Designing an antibody against a bacterial CopC domain protein

This site on a bacterial CopC domain-containing protein poses a problem of mixed charge. Acidic and basic side chains alternate across exposed strands, so an antibody must cover the surface while compensating for the water those groups lose. Every outcome here is a prediction drawn from computed structures of the complex, and nothing is measured.

Target: MFNKTSIAAVTLIAATLGAGVAYAHPEFQSAEPAAGKSSAPPKQIRILFNESVIPQFSGIELKDQDGKAIATGKATTDPTNKKLMIVPLKDQLTPGDYRVEWHAVSDDTHKVKGSYTFGVAR

Starting antibody Fv: VH: QVQLQQSGPRLVRPSQTLSLTCAISGDSISSSNVHWSWIRQSPSRGLEWLGRTFYDGEWWNEYAVSVKSRITVNPDTSRNQFTLQLNSVTPEDTALYYCARAIFKGTVYYFDYWGQGTLVTVSS VL: QSALTQPASVSGSPGQSITISCTGTSSDDGQFRFVTWYQQHPDKAPKVLLYYNNKRPSGVSSRFSGSKSGNTASLTISGLQAEDQADYHCSSEGVNVPFVFGGGTKLTVL

In silico complex, binder last:
Amino acid sequence: MFNKTSIAAVTLIAATLGAGVAYAHPEFQSAEPAAGKSSAPPKQIRILFNESVIPQFSGIELKDQDGKAIATGKATTDPTNKKLMIVPLKDQLTPGDYRVEWHAVSDDTHKVKGSYTFGVAR
Amino acid sequence: QVQLQQSGPRLVRPSQTLSLTCAISGDSISSSNVHWSWIRQSPSRGLEWLGRTFYDGEWWNEYAVSVKSRITVNPDTSRNQFTLQLNSVTPEDTALYYCARAIFKGTVYYFDYWGQGTLVTVSS
Amino acid sequence: QSALTQPASVSGSPGQSITISCTGTSSDDGQFRFVTWYQQHPDKAPKVLLYYNNKRPSGVSSRFSGSKSGNTASLTISGLQAEDQADYHCSSEGVNVPFVFGGGTKLTVL
């Protein structure tokens, strides 16, 4: 339940043993809408990771600037790129700032959480 | 009124585990839209965020890359407190340690309440 | 690579305005969008002055104001007073690093 997956197994294996052993956690690479930028209202949230993710155990929470959760559809991965998580939006976003809180589970069962913001232009 | 009270040893030998506790009054450790962090401060490194725990449907942890292999932050809901454990310390872990609450406003978190600080010396 | 870059020290006389800068790195994938400023007096924990670049929490004097342009945020203190002598830290949330801090700026009131 608490921090059990993030600390002992992954960090020791990746950091201390590793002649050639890479860290096997999903890492955020980019998003559409782009992290830190403003854009026209999007129809979906797309997040690219450095490795494949399992969409059934991955997802996002989208929050407006008051911390209110905004409904989204279910996470999927692109059929030709399992590193690309896609989450459709049910309604058009109003202008303002938004926070994406994402969580991702890789094929090797490591689980990571992160967040970023983007804006919707007036 | 929210208060964070720290406790724990102030002197730790190299290779041992640094353990600190932060007791919370005036708020619940499982409150929504708040996070509970450990931050340290030294003359050479300034303020350095170490890690956090928070409740969002379940308990989550996040840790700074620099200490990720050695750190654990645990909530204790029954005592309304959270702990820091930092394993295998060296003299470079000598610092003033703070616990802090982060509150969500305007799509960001910032630290609105801090503990009193605990100066931990790792003597070699 | 951590950091938000701040000048190590700044100084001013009572009644003057001063500005403290905080510069993020050029590879910003959202890591330096919103800046928080903290004031820290000796032997005290930091206290938030501004969040979301320029918003003041209740109880913070309007003499403290903030702005951000590109990769540089600024804290401006107008009508400088003796009690403003303190360390000032900027902070931001990152994408893969939840919080980063600047190195801090020591403000001396002459």
């Amino acid at each position: 339940m608490f921090n059990k997956t993030s600390i002992a197994a992954v960090t020791l294996i990746a950091a201390t043993l590793g002649a050639g052993v890479a860290y096997a956690h999903p890492e955020f690479q980019s998003a559409e809408p782009a992290a830190g930028k403003s854009s026209a209202p999007p129809k979906q949230i797309r997040i690219l990771f450095n490795e494949s993710v399992i969409p059934q155990f991955s997802g996002i929470e989208l929050k407006d600037q008051d911390g209110k959760a905004i409904a989204t559809g279910k996470a999927t991965t692109d059929p030709t790129n399992k590193k690309l998580m896609i989450v459709p939006l049910k309604d058009q976003l109003t202008p303002g700032d938004y926070r994406v809180e994402w969580h991702a589970v890789s094929d090797d069962t490591h689980k990571v959480k992160g967040s970023y913001t983007f804006g919707v232009a007036r | 009124q929210v208060q964070l009270q720290q406790s724990g040893p102030r002197l730790v030998r190299p290779s041992q585990t640094l353990s600190l506790t932060c007791a919370i009054s005036g708020d619940s450790i499982s409150s929504s839209n708040v996070h509970w962090s450990w931050i340290r401060q030294s003359p050479s490194r300034g303020l350095e965020w170490l890690g956090r725990t928070f409740y969002d449907g379940e308990w989550w942890n996040e840790y700074a890359v620099s200490v990720k292999s050695r750190i654990t932050v645990n909530p204790d809901t029954s005592r309304n407190q959270f702990t820091l454990q930092l394993n295998s310390v060296t003299p470079e872990d000598t610092a003033l340690y703070y616990c802090a609450r982060a509150i969500f406003k305007g799509t960001v978190y910032y630290f609105d309440y801090w503990g009193q600080g605990t100066l931990v010396t790792v003597s070699s | 690579q951590s950091a938000l870059t701040q000048p190590a020290s700044v100084s001013g006389s009572p009644g003057q305005s001063i500005t403290i800068s905080c510069t993020g790195t050029s590879s910003d994938d959202g890591q330096f969008r919103f800046v928080t400023w903290y004031q820290q007096h000796p032997d005290k924990a930091p206290k938030v002055l501004l969040y979301y670049n320029n918003k003041r929490p209740s109880g913070v004097s309007s003499r403290f104001s903030g702005s951000k342009s590109g990769n540089t945020a600024s804290l401006t203190i107008s009508g400088l007073q003796a009690e403003d002598q303190a360390d000032y830290h900027c902070s931001s949330e990152g994408v893969n690093v939840p919080f980063v801090f600047g190195g801090g700026t020591k403000l001396t009131v002459l």

Antibody residues are marked HC (heavy chain) or LC (light chain), and unmarked residues belong to the target. Numbering is sequential along each chain. Each round modifies the template, meaning the best design so far.

Round 1. What do the replacements HC Thr107Lys and HC Tyr109Gly do in CDR-H3? The threonine lies against Gln65, Asp97 and Tyr98 and makes a backbone hydrogen bond to Arg99, on which the tyrosine rests.

Result: Predicted affinity decreases sharply. No reliable binding geometry emerges, but losing a ring and adding positive charge near Arg99 could both hurt.

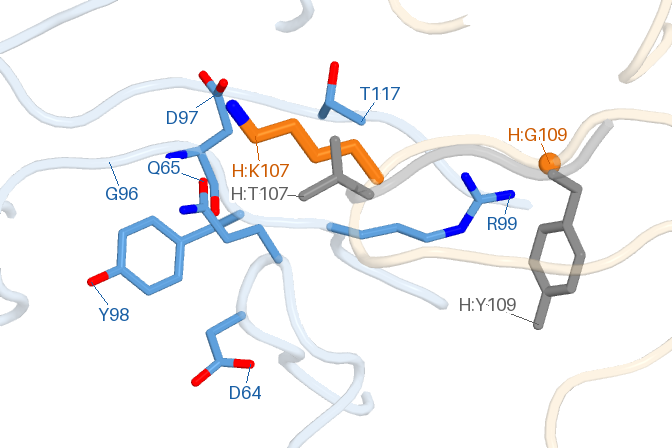
HC Thr107Lys and HC Tyr109Gly overlaid on the earlier pose near Gln65, Asp97 and Arg99, with old side chains gray, new ones orange and target residues blue. In every panel, a dashed line is a polar contact in that particular model; the text counts only contacts that most of the models share.

Round 2. How do LC Asp29Val and LC Arg33Lys fare in CDR-L1? The aspartate grazes Gln29 and Ala35, while the arginine hydrogen-bonds to the Gly36 backbone and pairs with Asp97.

Result: The pair is predicted to be tolerated, without improvement, so the template stays. The lysine still touches Gly36 but lacks the salt bridge. A new hydrogen bond from HC Thr107 to Asp97 may compensate as the antibody shifts.

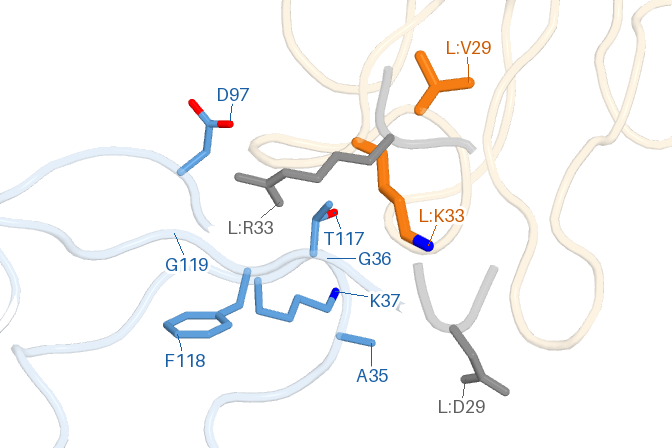
LC Arg33Lys and LC Asp29Val with Ala35, Gly36 and Asp97.

Round 3. What follows from HC Tyr109Trp, LC Asp29Glu and LC Asn96Lys? The tyrosine leans on Arg99, the aspartate skims Gln29 and Ala35, and the CDR-L3 asparagine brushes Phe28.

Result: Predicted affinity decreases. The tryptophan hardly reaches Arg99, the other new residues make only glancing contact, and HC Asn33 loses its hydrogen bond to Lys63. The larger ring may fit less well.

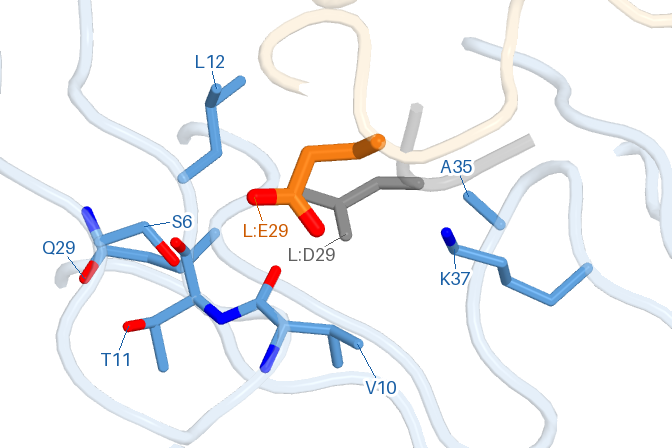
LC Asp29Glu with Gln29, Ala35 and Lys37.

Round 4. What happens with HC Asp56Leu and HC Asn61Pro in CDR-H2? The aspartate pairs with Lys113 but sits near the like-charged Glu61 and Glu101. The asparagine just reaches Phe2 and Asn3.

Result: The combination is predicted to be very damaging, and no dependable pose is found. A lost salt bridge or a backbone strained by proline could outweigh any relief from repulsion.

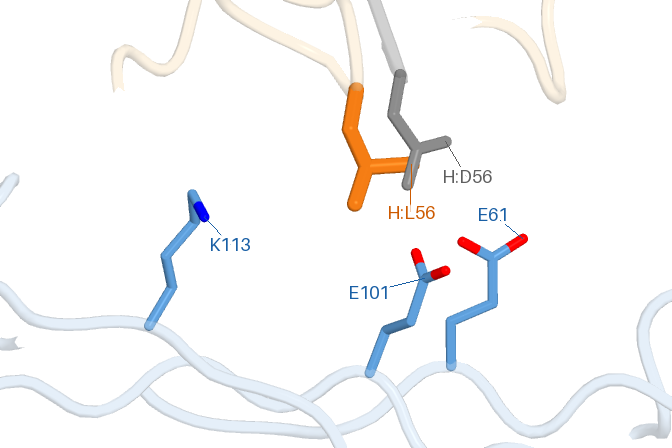
HC Asp56Leu with Glu61, Glu101 and Lys113.

Round 5. How does the complex respond to HC Tyr109Asp and LC Asp29Leu? These replace the ring against Arg99 and the acid at the fringe of Gln29 and Ala35.

Result: Predicted affinity decreases steeply, and the antibody's placement is uncertain. Although aspartate could pair with arginine, it may be too short to substitute for a broad aromatic face.

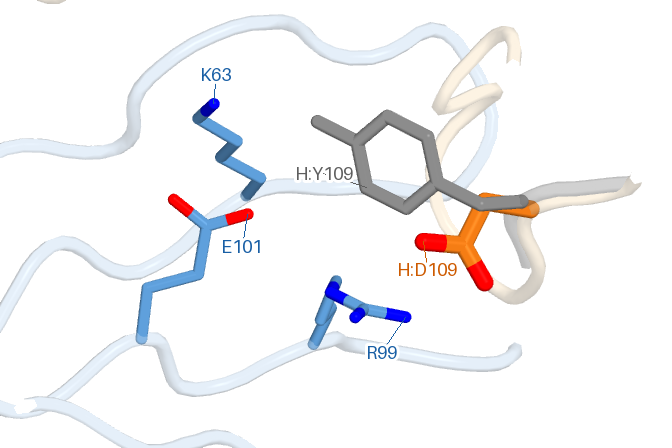
HC Tyr109Asp overlaid on the earlier pose with Lys63, Arg99 and Glu101.

Round 6. What comes of HC Thr107Tyr and LC Gly30Glu? The threonine sits among Gln65, Asp97, Tyr98 and Arg99, and the glycine lightly meets Ala35 and Gly36.

Result: This pair is predicted to be severely damaging. With no trustworthy pose, crowding by either larger side chain is only a possible explanation.

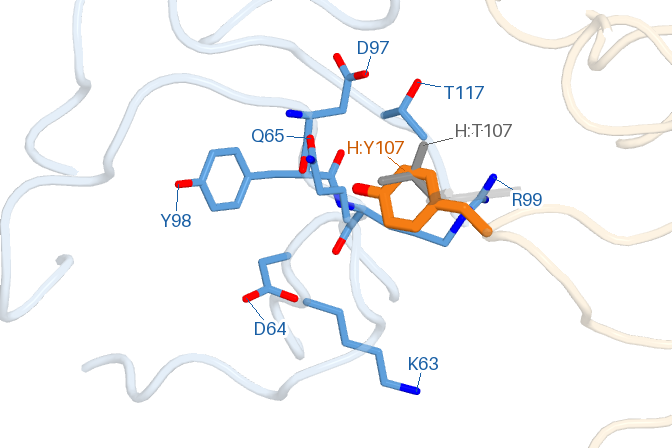
HC Thr107Tyr with Gln65, Asp97, Tyr98 and Arg99.

Round 7. What is the effect of HC Gly106Lys with LC Asp29Val? The CDR-H3 glycine shares a backbone hydrogen bond with Gln65, and the aspartate grazes Gln29 and Ala35.

Result: Predicted affinity increases, and both replacements enter the template. In the shifted complex, the lysine only brushes Gln65 and the valine has no lasting partner, so the contacts do not explain the gain.

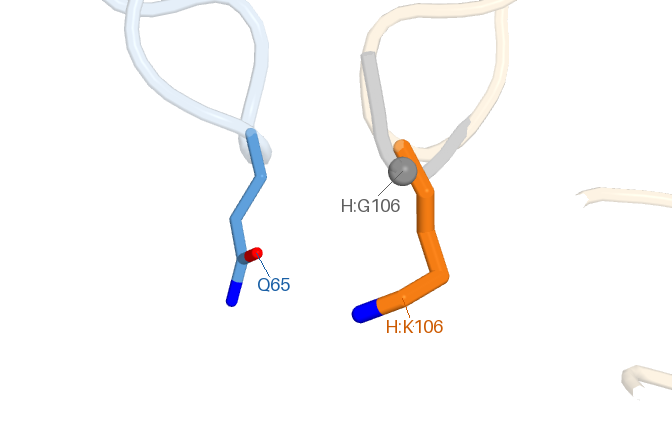
HC Gly106Lys with Gln65.

Round 8. What do HC His35Ser in CDR-H1 and LC Pro98Gly in CDR-L3 do? Neither original residue consistently touches the target.

Result: A large decrease in affinity is predicted. The new residues also stay out of contact, yet the antibody moves and LC Arg33 loses its salt bridge to Asp97. One or both original residues may support the shape of the loops.

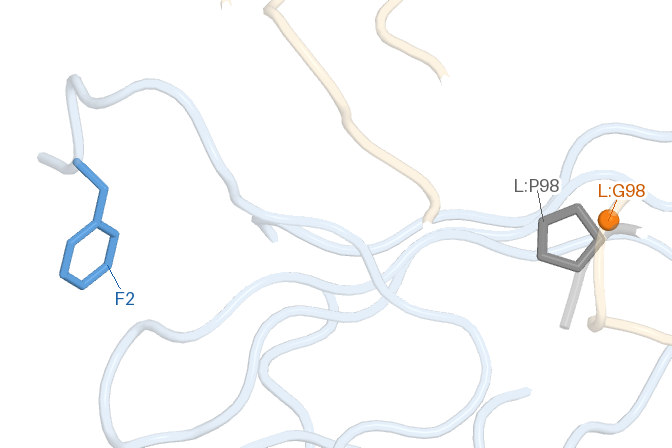
LC Pro98Gly with Phe2.

Round 9. How do HC Phe54Asp, HC Glu58Asp and HC Thr107Ile fare together? The phenylalanine lies on Lys113, the glutamate pairs with Lys111, and the threonine meets Gln65 and Asp97 while bonding to Arg99.

Result: The set is predicted to be advantageous and joins the template. The pose adjusts, HC Asp54 forms a salt bridge with Lys113, and HC Asp58 keeps the one with Lys111. HC Ile107 retains the backbone bond and adds packing against Tyr98 and Arg99. Both charge matching and fuller packing may contribute.

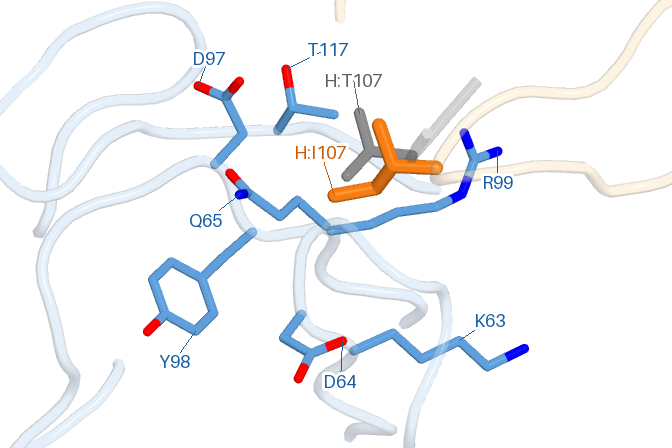
HC Thr107Ile with Gln65, Asp97, Tyr98 and Arg99.

Round 10. What follows from HC Asp56Ser, HC Phe104Leu and LC Glu93Thr? The aspartate is near Glu101, the phenylalanine covers Lys63, Gly67 and Arg99, and the glutamate pairs with Arg99.

Result: Predicted affinity decreases greatly. The serine and leucine make only faint contact, and the threonine has no steady partner. Depriving Arg99 of both a ring and a countercharge is a likely cause.

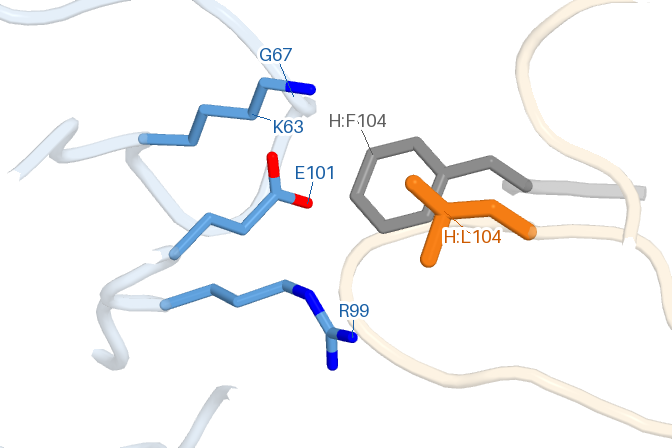
HC Phe104Leu with Lys63, Gly67 and Arg99.

Round 11. What happens with HC Val34Ile and LC Arg33Asn? The CDR-H1 valine has no regular target contact, whereas the arginine touches Gly36, pairs with Asp97 and hydrogen-bonds to Thr117.

Result: Predicted affinity increases, and the template takes both. Neither new residue steadily touches the target, but LC Phe32 now settles against Gly36, Lys37 and Ser38. Shortening its neighbor may give that ring room.

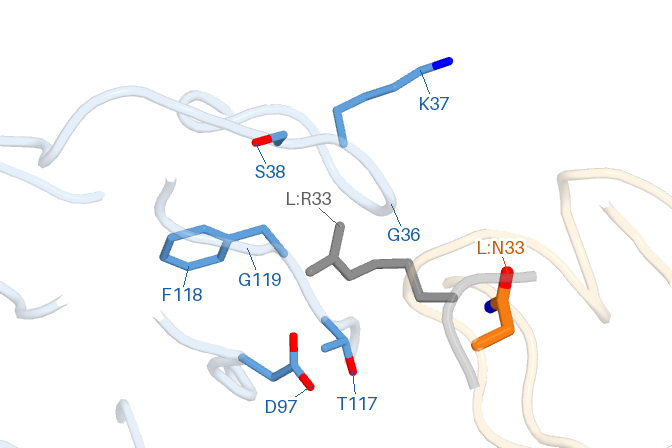
LC Arg33Asn with Gly36, Lys37, Ser38, Asp97 and Thr117.

Round 12. What comes of HC Arg52Ala and HC Asp54Glu? Both original residues lie near Lys113, the arginine as a like charge and the aspartate as a salt-bridge partner.

Result: The changes are predicted to be strongly damaging. The glutamate keeps the bridge and the alanine is out of contact, while HC Lys106 loses a backbone bond to Gly67. Local charges do not explain this, so perhaps the arginine supports the loop or the acid's length matters.

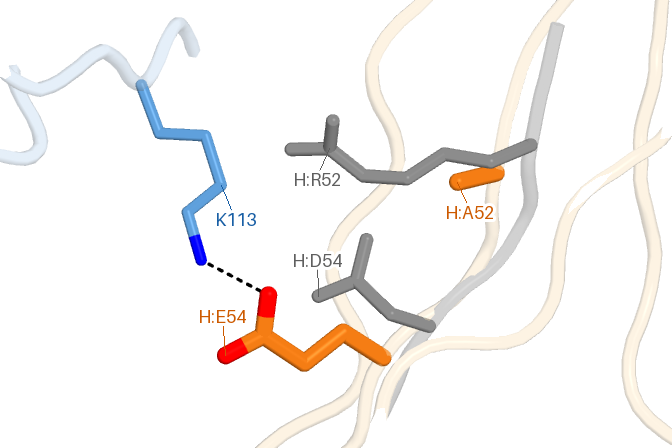
HC Asp54Glu and HC Arg52Ala with Lys113.

Round 13. How does the complex respond to HC Trp60Gln and HC Ile107Leu? The tryptophan spans His103, Lys111, Val112 and Lys113, and the isoleucine contacts Gln65, Asp97 and Arg99.

Result: Predicted affinity decreases sharply. The leucine stays well packed and the glutamine hydrogen-bonds to Lys113, but the antibody shifts, and HC Asp54 and HC Asp58 lose their salt bridges. The broad indole may hold these charges in register.

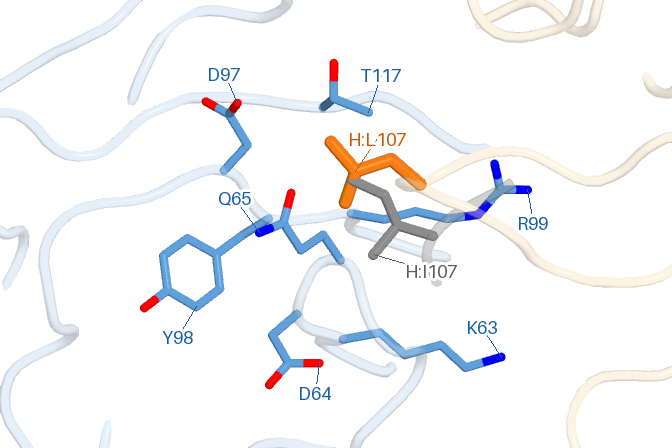
HC Ile107Leu with Gln65, Asp97, Tyr98 and Arg99.

Round 14. What do LC Phe32Glu and LC Glu93His do? The ring lies across Gly36 to Ser38, Asp97, and Thr117 to Gly119, while the glutamate pairs with Arg99.

Result: Together they are predicted to be very damaging. LC Glu32 keeps most of the packing and gains backbone hydrogen bonds, but puts negative charge beside Asp97. LC His93 bonds to the Ser115 backbone instead of pairing with Arg99. The poorer charge match probably outweighs the new bonds.

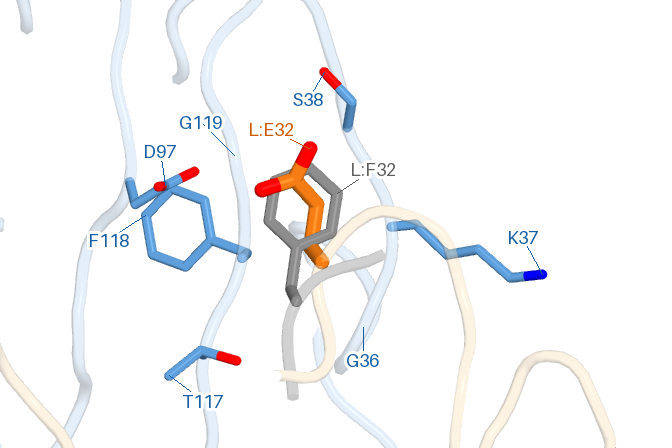
LC Phe32Glu with Gly36, Asp97 and Thr117.

Round 15. What is the effect of HC Asn61Tyr with LC Tyr52Leu? The asparagine has no persistent contact, and the CDR-L2 tyrosine hydrogen-bonds to Asp97.

Result: Affinity is predicted to decrease. Neither new side chain holds a target contact, making the missing bond to Asp97 the simplest explanation.

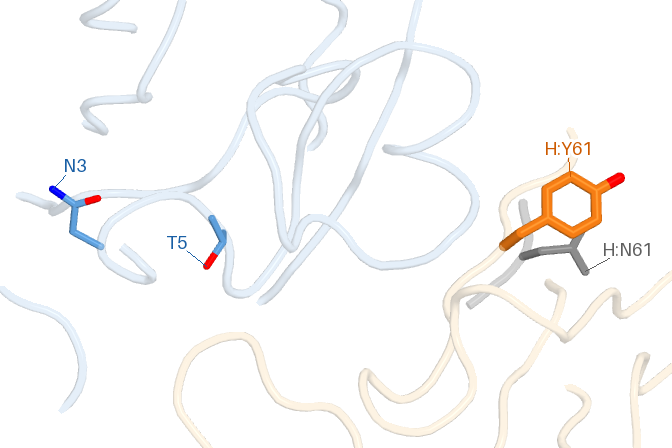
HC Asn61Tyr with Asn3 and Thr5.

Round 16. How do HC Ile107Phe and LC Tyr52His fare? The isoleucine nestles among Gln65, Asp97 and Arg99, and the tyrosine bonds to Asp97.

Result: Predicted affinity decreases greatly. The phenylalanine also reaches Asp64 and Tyr98, but the histidine misses Asp97, and LC Phe34 lifts away from Asp97 and Thr117. Extra bulk may disturb neighboring contacts, compounding the lost hydrogen bond.

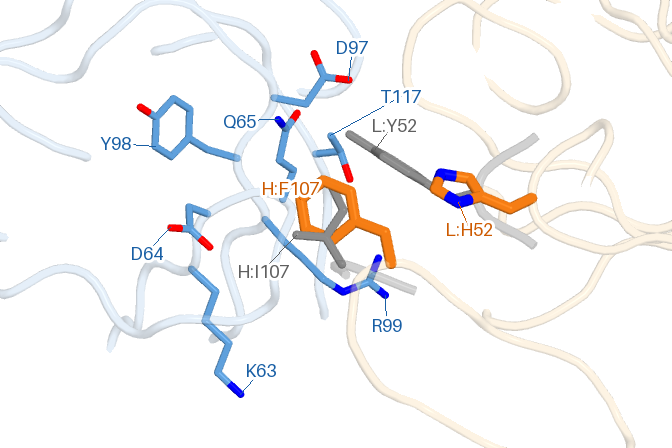
HC Ile107Phe and LC Tyr52His with Gln65, Asp97, Arg99 and Thr117.

The best design is the template from round 11, with far better predicted binding than the start. It carries HC Val34Ile, HC Phe54Asp, HC Glu58Asp, HC Gly106Lys, HC Thr107Ile, LC Asp29Val and LC Arg33Asn. In its confidently modeled interface, HC Lys106 also forms a salt bridge with Asp66.

Final antibody Fv: VH: QVQLQQSGPRLVRPSQTLSLTCAISGDSISSSNIHWSWIRQSPSRGLEWLGRTDYDGDWWNEYAVSVKSRITVNPDTSRNQFTLQLNSVTPEDTALYYCARAIFKKIVYYFDYWGQGTLVTVSS VL: QSALTQPASVSGSPGQSITISCTGTSSDVGQFNFVTWYQQHPDKAPKVLLYYNNKRPSGVSSRFSGSKSGNTASLTISGLQAEDQADYHCSSEGVNVPFVFGGGTKLTVL

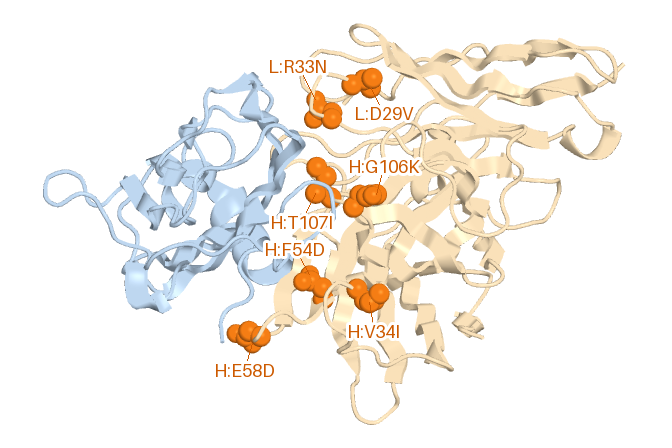
The whole final complex, with the target pale blue, the antibody pale orange and side chains that differ from the start as orange spheres.

The predictions favor a binder that gives the target's basic residues both a countercharge and a surface to lie against. Aspartates at HC 54, HC 56 and HC 58 meet Lys113 and Lys111, alongside the indole of HC Trp60. Arg99 is enclosed by HC Phe104, HC Ile107 and HC Tyr109 and paired with LC Glu93. A compact, beta-branched side chain appears to suit HC 107. Around Asp97, the favored arrangement is the hydroxyl of LC Tyr52 and the rings of LC Phe32 and LC Phe34, with a short residue at LC 33.

Because every round combines replacements, these individual preferences remain inferences. The predictions argue against removing the rings around Arg99 or the indole at HC 60, placing an acid at LC 32, or putting a long or aromatic side chain at HC 107. They also favor keeping HC His35, HC Arg52 and LC Pro98, which may shape the binding surface despite making no attractive contact themselves.